Student: The target is the archaeal protein AIF-6: MQIVNFYNNPNIGIFFYTTDKFTIIPTITPENIKKELKTELKTELVETNIYNSSAVSIFLAGDEKVLFAPNIINKDERKILEKIKGIKLVILDTKLNALGNNIIINKNTAFVNPNFEDKTVKMIEENGYKVVKGRIGEVDTVGANIVKFGDKALITPDATNDEIKILNKELGLECEKGMINNSKIVKSGVIVNRNGMLISNYAMGSEMLLLEELWRNGY

The starting minibinder is: DKLDEALKLFDELVEKPDEVKMSNRDKSKKLSEVINDLAAAVDTSDDDDVKEKLMKKFKKAVKHLIKL

Folding the sequences together gives this model.
């Protein structure tokens, strides 16, 4: 676990998209932060904005096999993403452009915002995922309210018991309720893969203990 | 409505930041919520002109969050 100071921002998970194979970082990322990301996550870094925004993780979803990106990305961004080795880039034609806030994937199942168009659901299925529509905390932006640590997850305190049961049954996720940076929007508070995790200097000690437990038991 | 609250907070935190008495930690937390709500509002709007205006606010909020 590494504490990082990214422009005094508690919500570092908005900016960085990571898998076990690569990490996508906005073009404004300082060199000291690049070093911390490489050391902790042990991945190559891919430098690009998404939709000309530094909020890279808001727009991207996927796993180590497929990277989903919205059709609003520009040509230069698309070219950079296409060069990432070992993954398939899939452009989704959808009104729900904030894919990272609307999709969570585990064990070849995508749990998605219930308002995704049928055409988009079919495209996700054609790329190897069972699709389950649902809500977390009774809101549609499911990806913002959960962060996975392998087969474990931290989930917003607003999640219902039925939502947690569905995530366990359909995705194989064992969820524990909690907050990061005293925020219910847990996806934005941590960057995590199999090799490590980064949090802001705003995280509380009790939050850090829970995150370490989830990470150790989820991989 | 979440959009109405997000637009009010956007104006307070991004357009008139000196008028708000709150810590940078609390500003960053609330602005991150605004960013997520603006992204959702762009996605659910049926009007292309409204989408463009909301996306501009979203991008401005992200830039402001980085500078806090």
């Amino acid at each position: 676990m590494q504490i990082v100071n990214f422009y005094n921002n508690p919500n570092i998970g908005i900016f960085f998209y990571t898998t076990d194979k690569f990490t996508i970082i906005p073009t404004i990322t300082p060199e000291n932060i690049k070093k911390e990301l490489k050391t902790e996550l042990k991945t190559e870094l891919v430098e690009t904005n998404i939709y000309n925004s530094s909020a890279v993780s808001i727009f991207l979803a996927g796993d180590e096999k497929v990277l989903f990106a919205p059709n609003i990305i520009n040509k230069d961004e698309r070219k950079i993403l296409e060069k990432i080795k070992g993954i398939k880039l899939v452009i989704l034609d959808t009104k729900l452009n904030a894919l990272g806030n609307n999709i969570i994937i585990n064990k070849n199942t995508a749990f998605v915002n219930p308002n995704f168009e049928d055409k988009t659901v079919k495209m996700i299925e054609e790329n190897g995922y069972k699709v389950v529509k649902g809500r977390i905390g009774e809101v549609d932006t499911v990806g913002a309210n959960i962060v996975k640590f392998g087969d474990k997850a931290l989930i917003t305190p607003d999640a219902t018991n039925d939502e947690i049961k569905i995530l366990n049954k359909e995705l194989g996720l064992e969820c524990e309720k909690g907050m990061i940076n005293n925020s219910k929007i847990v996806k934005s508070g941590v960057i995590v893969n199999r090799n490590g995790m980064l949090i802001s200097n705003y995280a509380m000690g009790s939050e850090m203990l829970l995150l370490e437990e989830l990470w150790r038991n989820g991989y | 409505d979440k959009l109405d609250e997000a637009l009010k907070l956007f104006d307070e935190l991004v357009e008139k930041p000196d008028e708000v008495k709150m810590s940078n930690r609390d500003k960053s937390k609330k602005l991150s919520e605004v960013i997520n709500d603006l992204a959702a509002a762009v996605d659910t709007s049926d009007d292309d002109d409204v989408k463009e205006k909301l996306m501009k606010k979203f991008k401005k909020a992200v830039k402001h969050l980085i500078k806090l």

Tutor: Every structure and effect on binding here is a computed prediction, presumably a reasonable guess, but not a measurement.

Student: The first trial is p.Lys59Tyr, in binder helix 3. The lysine rests against target Tyr51 and hydrogen-bonds to its backbone. Does the edit damage predicted binding?

Tutor: It does; predicted binding suffers, so the starting design remains the current lead. The variant cannot be placed confidently on the target. A rigid ring probably cannot reproduce lysine's flexible reach to that backbone.

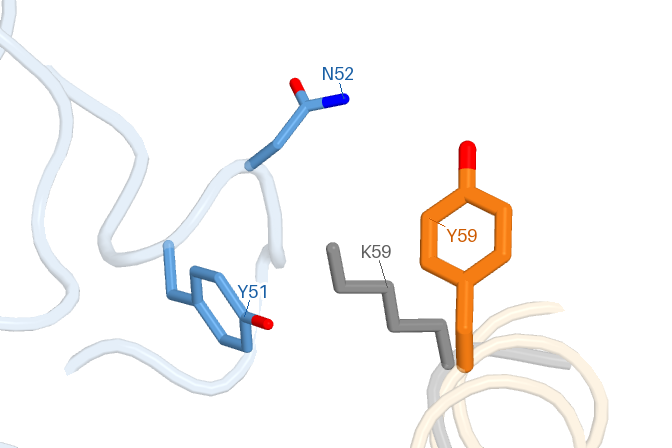
The p.Lys59Tyr variant is overlaid on the earlier pose, with the old side chain gray, the new one orange, and target Tyr51 and Asn52 blue. Dashes in these pictures mark polar contacts in a single prediction; some don't hold up in repeat predictions, and the text doesn't count them.

Student: Next, p.Arg25Leu comes with p.Lys59Glu. Binder Arg25, in helix 2, lies against target Tyr202 and bonds to its backbone, as Lys59 does with target Tyr51. Is the predicted effect on affinity positive, negative, or null?

Tutor: Negative, and no reliable arrangement emerges. Neither new side chain can donate a hydrogen bond, so either edit could be responsible.

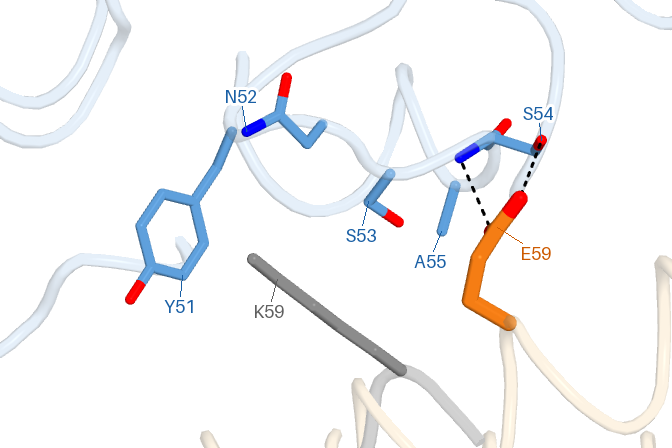
The p.Lys59Glu edit is shown with target Tyr51 through Ala55.

Student: Binder Asp43, in helix 2, touches target Lys95 and Leu96 and hydrogen-bonds to the backbone of Asn97 and Ala98. Does p.Asp43Ala make a better binder?

Tutor: No, a worse one is predicted, with uncertain placement. A carboxylate suits the backbone NH groups of a loop, and alanine presumably forfeits that anchor.

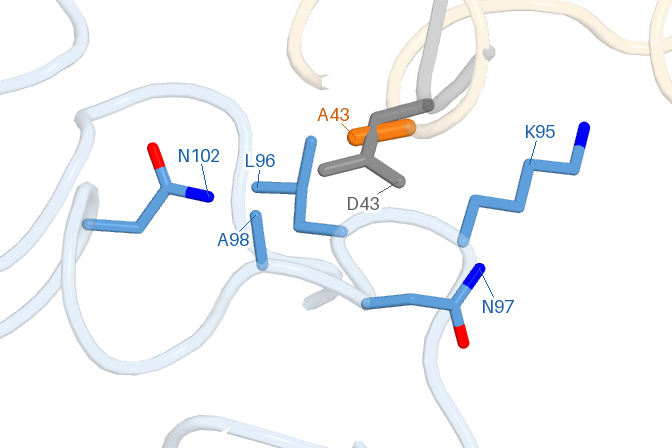
The p.Asp43Ala variant is overlaid on the earlier pose beside target Lys95 through Ala98 and Asn102.

Student: Now p.Lys51Arg joins p.Leu65Met in helix 3. Binder Lys51 only grazes target Lys95, while Leu65 sits against target Asn9 and Phe15. Is this variant stronger or weaker than the current lead?

Tutor: Stronger, as modelled, so both edits carry forward. Arg51 lies along target Lys95 and hydrogen-bonds to its backbone and to Asn97. Met65 keeps leucine's partners. Binder Asp43 gains a bond to target Asn102 but stops packing against Lys95. Arginine's broad hydrogen-bonding head may suit this loop, though the trial cannot credit either edit separately.

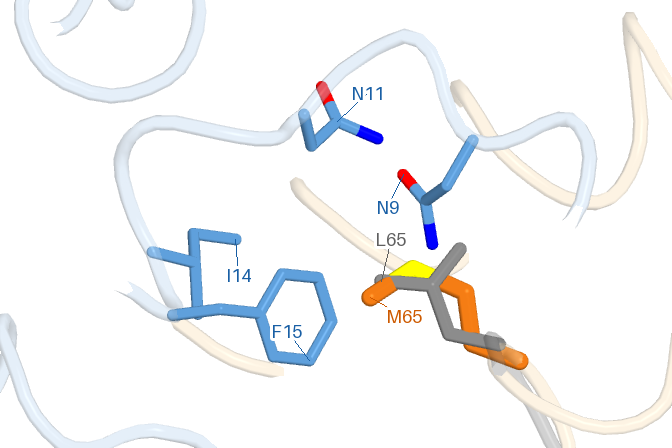
The p.Leu65Met edit appears with target Asn9, Asn11, Ile14 and Phe15.

Student: Take p.Asp43Gln with p.Arg51Asn. Both old residues hold the target's Lys95 to Ala98 loop, and Asp43 also bonds to target Asn102. Where does the variant stand relative to the current lead?

Tutor: Far behind in predicted binding, without a trustworthy pose. Lengthening one side chain and shortening the other, while neutralizing both, may spoil their fit to the loop.

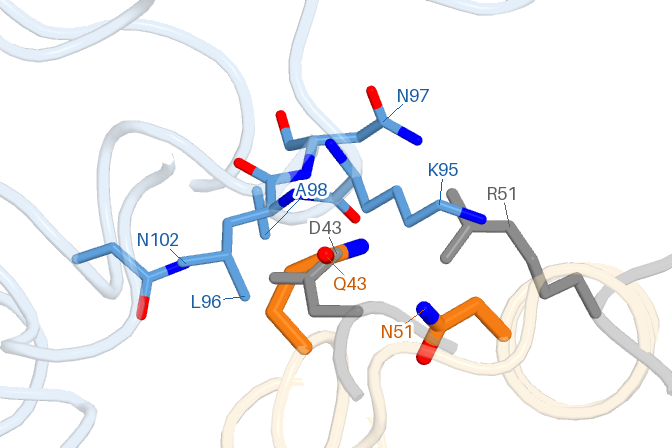
The p.Asp43Gln and p.Arg51Asn edits are shown with target Lys95 through Ala98 and Asn102.

Student: Binder Ile66, in helix 3, nestles against target Tyr7, Phe15 and Ile28. Is binding better after p.Ile66Glu, or not?

Tutor: Far better, by prediction, and this becomes the current lead. Glu66 gives up target Tyr7, keeps Phe15 and Ile28, and hydrogen-bonds to Ser54. Elsewhere, binder Lys29 picks up target Ser183, Met65 reaches target Ile14, and Ser32 trades packing against target Asn11 for a bond to Ser188. Glutamate plausibly suits a mixed site, its carbon stem covering nonpolar groups while its tip meets a hydroxyl.

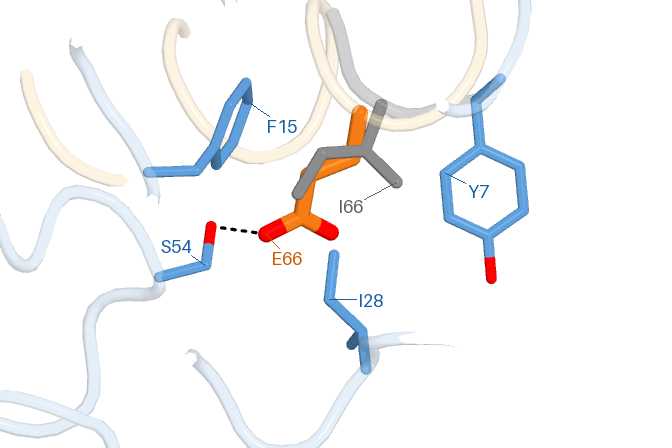
The p.Ile66Glu edit is shown among target Tyr7, Phe15, Ile28 and Ser54.

Student: Binder Arg51 still leans on target Lys95 and bonds to its backbone. Assess whether p.Arg51Ser damages binding.

Tutor: It does; predicted binding suffers greatly. Serine makes no lasting contact with the target, probably because it is too short to reach the loop.

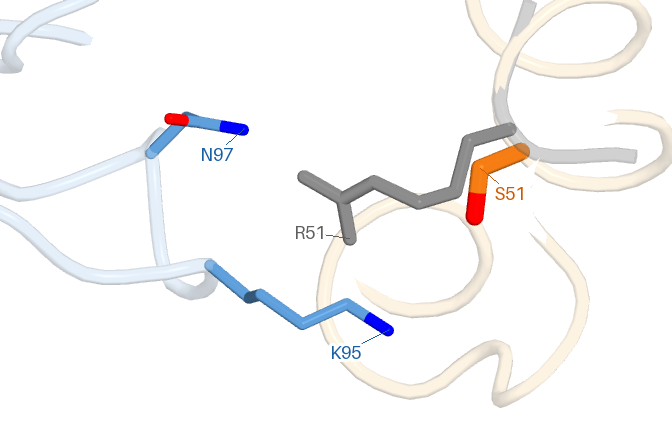
The p.Arg51Ser edit appears with target Lys95 and Asn97.

Student: Now p.Lys59Glu comes alone, replacing the lysine that engages target Tyr51 and its backbone. Is the effect on affinity positive, negative, or null?

Tutor: Strongly negative in the prediction, with no dependable pose. Glutamate cannot donate a hydrogen bond to a backbone carbonyl. Together with the tyrosine result, this suggests a need for a long, flexible donor.

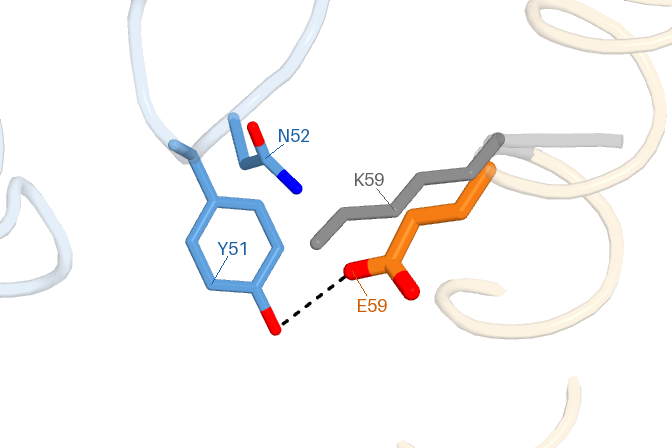
The p.Lys59Glu edit is drawn beside target Tyr51 and Asn52.

Student: In helix 2, binder Asn24 just brushes target Tyr202, and Ala40 hardly meets target Thr141. Do p.Asn24Ala and p.Ala40Asp together make a better binder?

Tutor: No, a worse one is expected. Ala24 remains marginal at target Tyr202, while Asp40 now presses against Thr141. These contacts don't explain the decline.

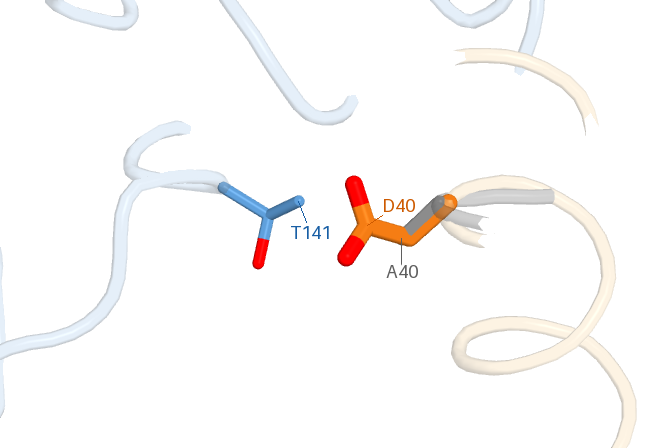
The p.Ala40Asp edit is shown next to target Thr141.

Student: Next are p.Glu33Asp and p.Arg51Glu. Binder Glu33, in helix 2, contacts target Ile185, and Arg51 holds target Lys95. Is the variant stronger or weaker than the current lead?

Tutor: Much weaker, as computed, and its placement is unclear. Glu51 cannot donate arginine's backbone bond, which fits the serine result, but shortening binder residue 33 may also cost packing.

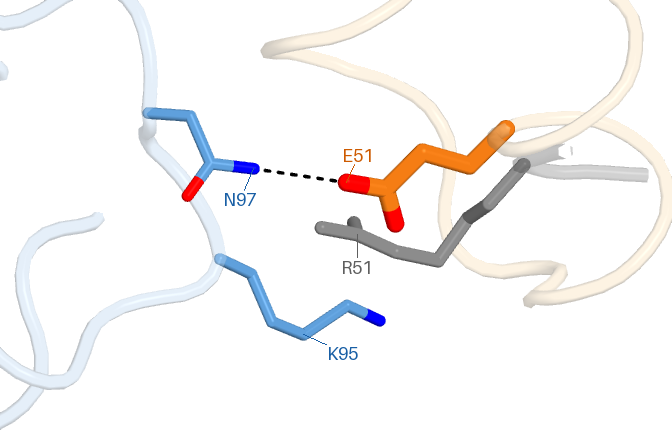
The p.Arg51Glu edit is drawn with target Lys95 and Asn97.

Student: Asp46, in the loop between binder helices 2 and 3, forms a salt bridge with target Lys95. Where does p.Asp46Trp stand against the current lead?

Tutor: Far behind in modelled binding. Tryptophan only skims that lysine, and its bulk apparently cannot make up for the lost charge pairing.

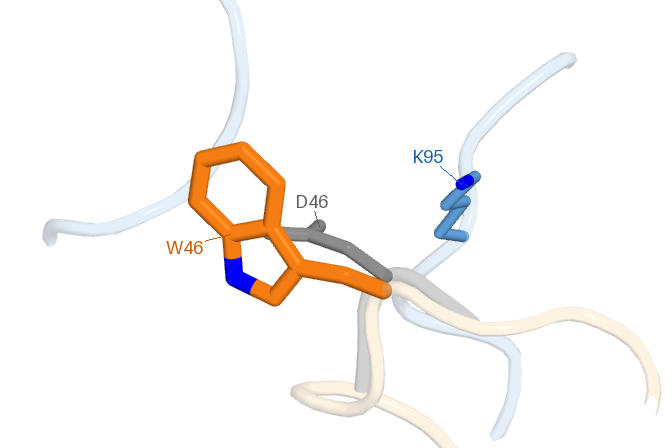
The p.Asp46Trp edit appears beside target Lys95.

Student: Binder Arg25 rests on target Tyr202, while Asp43 touches target Leu96 and bonds to Asn102 and the backbone of Asn97 and Ala98. Is binding better after p.Arg25Ser with p.Asp43Val, or not?

Tutor: It's predicted to be far worse, with no convincing pose. Valine, like alanine, has no side-chain acceptor for those bonds, although losing Arg25 could contribute too.

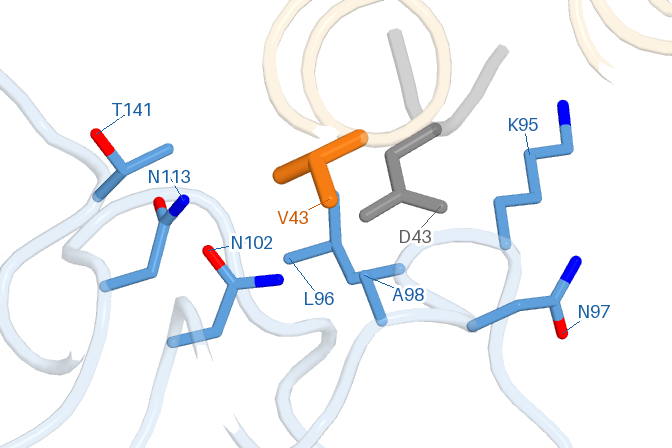
The p.Asp43Val edit is shown with target residues including Lys95 through Ala98 and Asn102.

Student: Consider p.Ser45Trp with p.Met65Tyr. Ser45, in the binder's loop, scarcely reaches target Lys95. Met65 fits against target Asn9, Asn11, Ile14 and Phe15, and its backbone bonds to Asn9. Does the pair damage binding?

Tutor: It does; computed binding falls sharply. Trp45 finds no stable partner. Tyr65 lies against target Tyr7 and Asn9 and bonds to the backbone of Phe6, Tyr7 and Asn9. But the binder shifts: its Ser28 loses target Pro10 and Asn11, and its Lys29 loses target Asn182. The added bulk may buy local bonds at the expense of helix 2's seating, though either edit could be at fault.

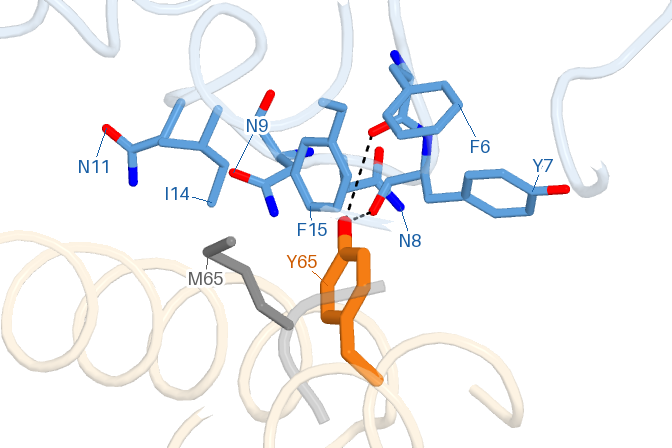
The p.Met65Tyr edit is shown among target Phe6 through Asn9, Asn11, Ile14 and Phe15.

Student: With p.Asp43Ile alone, the aspartate that meets target Leu96, Asn97, Ala98 and Asn102 is replaced. Is the effect positive, negative, or null?

Tutor: Strongly negative for predicted affinity, and the binder's position is unresolved. Isoleucine offers packing but no side-chain hydrogen bonds. The alanine, glutamine and valine variants are also consistent with a site that needs a short carboxylate.

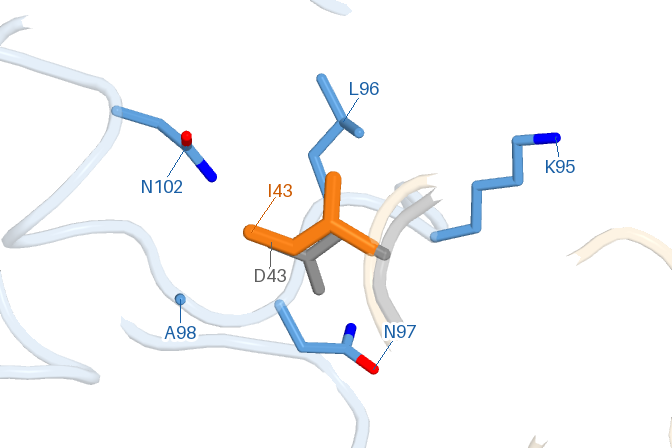
The p.Asp43Ile variant is overlaid on the earlier pose near target Lys95 through Ala98 and Asn102.

Student: Does p.Ser45Val, at the loop serine that only grazes target Lys95, make a better binder?

Tutor: No, a much worse one is predicted. Val45 has no persistent target contact, and binder Arg51 loses its packing and backbone bond with target Lys95. Serine may support a loop shape that positions Arg51, which bulkier valine, and perhaps tryptophan, would disturb.

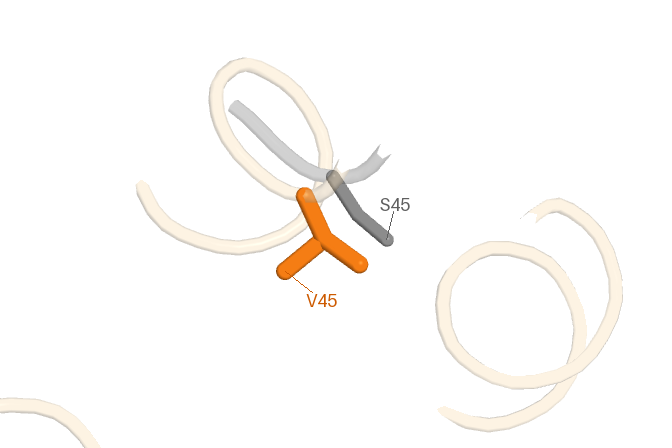
The p.Ser45Val edit is shown with no target residue near enough to draw.

Student: Binder Ser28, in helix 2, sits against target Pro10, and its backbone bonds to target Asn11. Is the p.Ser28Val variant stronger or weaker than the current lead?

Tutor: Much weaker, according to the prediction, which settles on no clear pose. The helix probably approaches the target too closely here for a branched side chain.

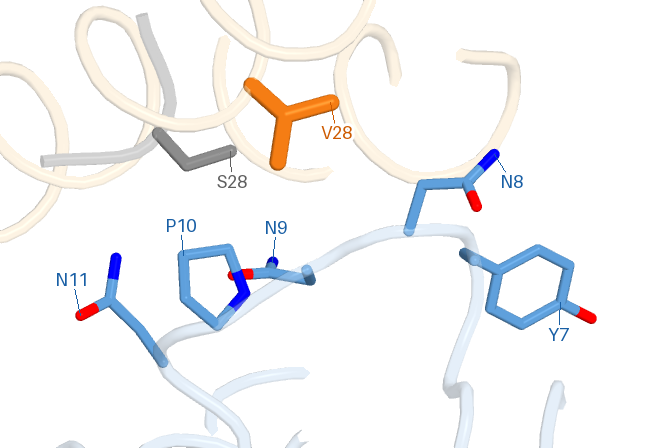
The p.Ser28Val edit appears with target Tyr7 through Asn11.

Student: One turn along, binder Ser32 hydrogen-bonds to target Ser188. Where does p.Ser32Leu stand relative to the current lead?

Tutor: Ahead in predicted binding, so the edit is kept. Leu32 tucks against target Asn11, Ile185 and Ser188, and binder Met55 gains target Phe59. Binder Lys29, Glu33 and Met65 lose their packing with target Ser183, Ile185 and Ile14, respectively. Leucine likely fills space that serine leaves open, outweighing those losses and the hydrogen bond.

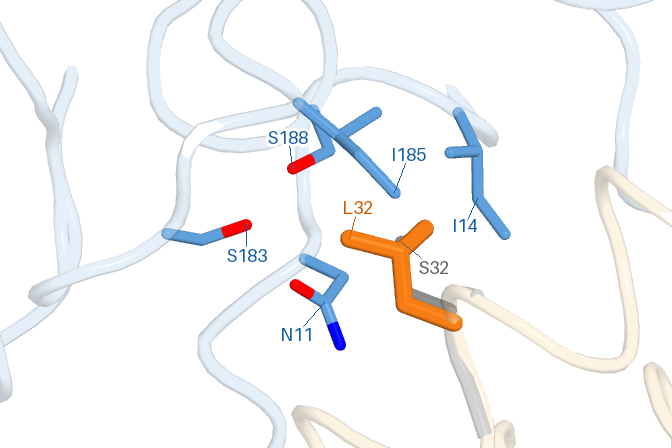
The p.Ser32Leu edit is shown among target Asn11, Ile14, Ser183, Ile185 and Ser188.

Student: Which design is best overall?

Tutor: The one carrying p.Ser32Leu, p.Lys51Arg, p.Leu65Met and p.Ile66Glu. Its interface is confidently modelled, and it is predicted to bind far better than the start: DKLDEALKLFDELVEKPDEVKMSNRDKSKKLLEVINDLAAAVDTSDDDDVREKLMKKFKKAVKHMEKL

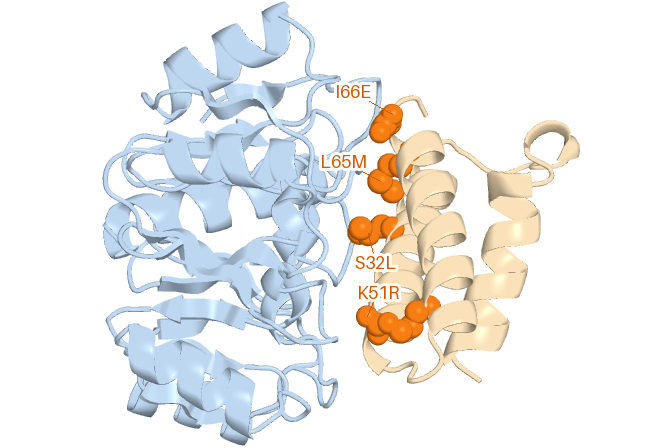
The final complex shows the target in pale blue and the binder in pale orange, with its changed side chains as orange spheres.

Student: What does this target want from a binder?

Tutor: The predictions favor precise polar partners for the target's Lys95 to Ala98 loop: a short carboxylate at binder position 43, a salt-bridging acid at 46, and arginine's long donor at 51. They also favor lysine at binder position 59 for the backbone of target Tyr51.

For packing, they favor leucine at binder position 32, against target Ile185, and glutamate at 66, where target Phe15 and Ile28 adjoin Ser54. Binder Met65 fits beside target Phe15, though its own benefit is never isolated. Binder Met55, Phe58 and Val62 supply nonpolar contacts, and Arg25, Lys29 and Asn36 add hydrogen bonds, but none is varied alone.

The predictions argue against nonpolar replacements for the binder's acids at 43 and 46, shortening 51, and glutamate or tyrosine at 59. They also favor keeping small serines at 28 and 45, where even valine appears to be too much.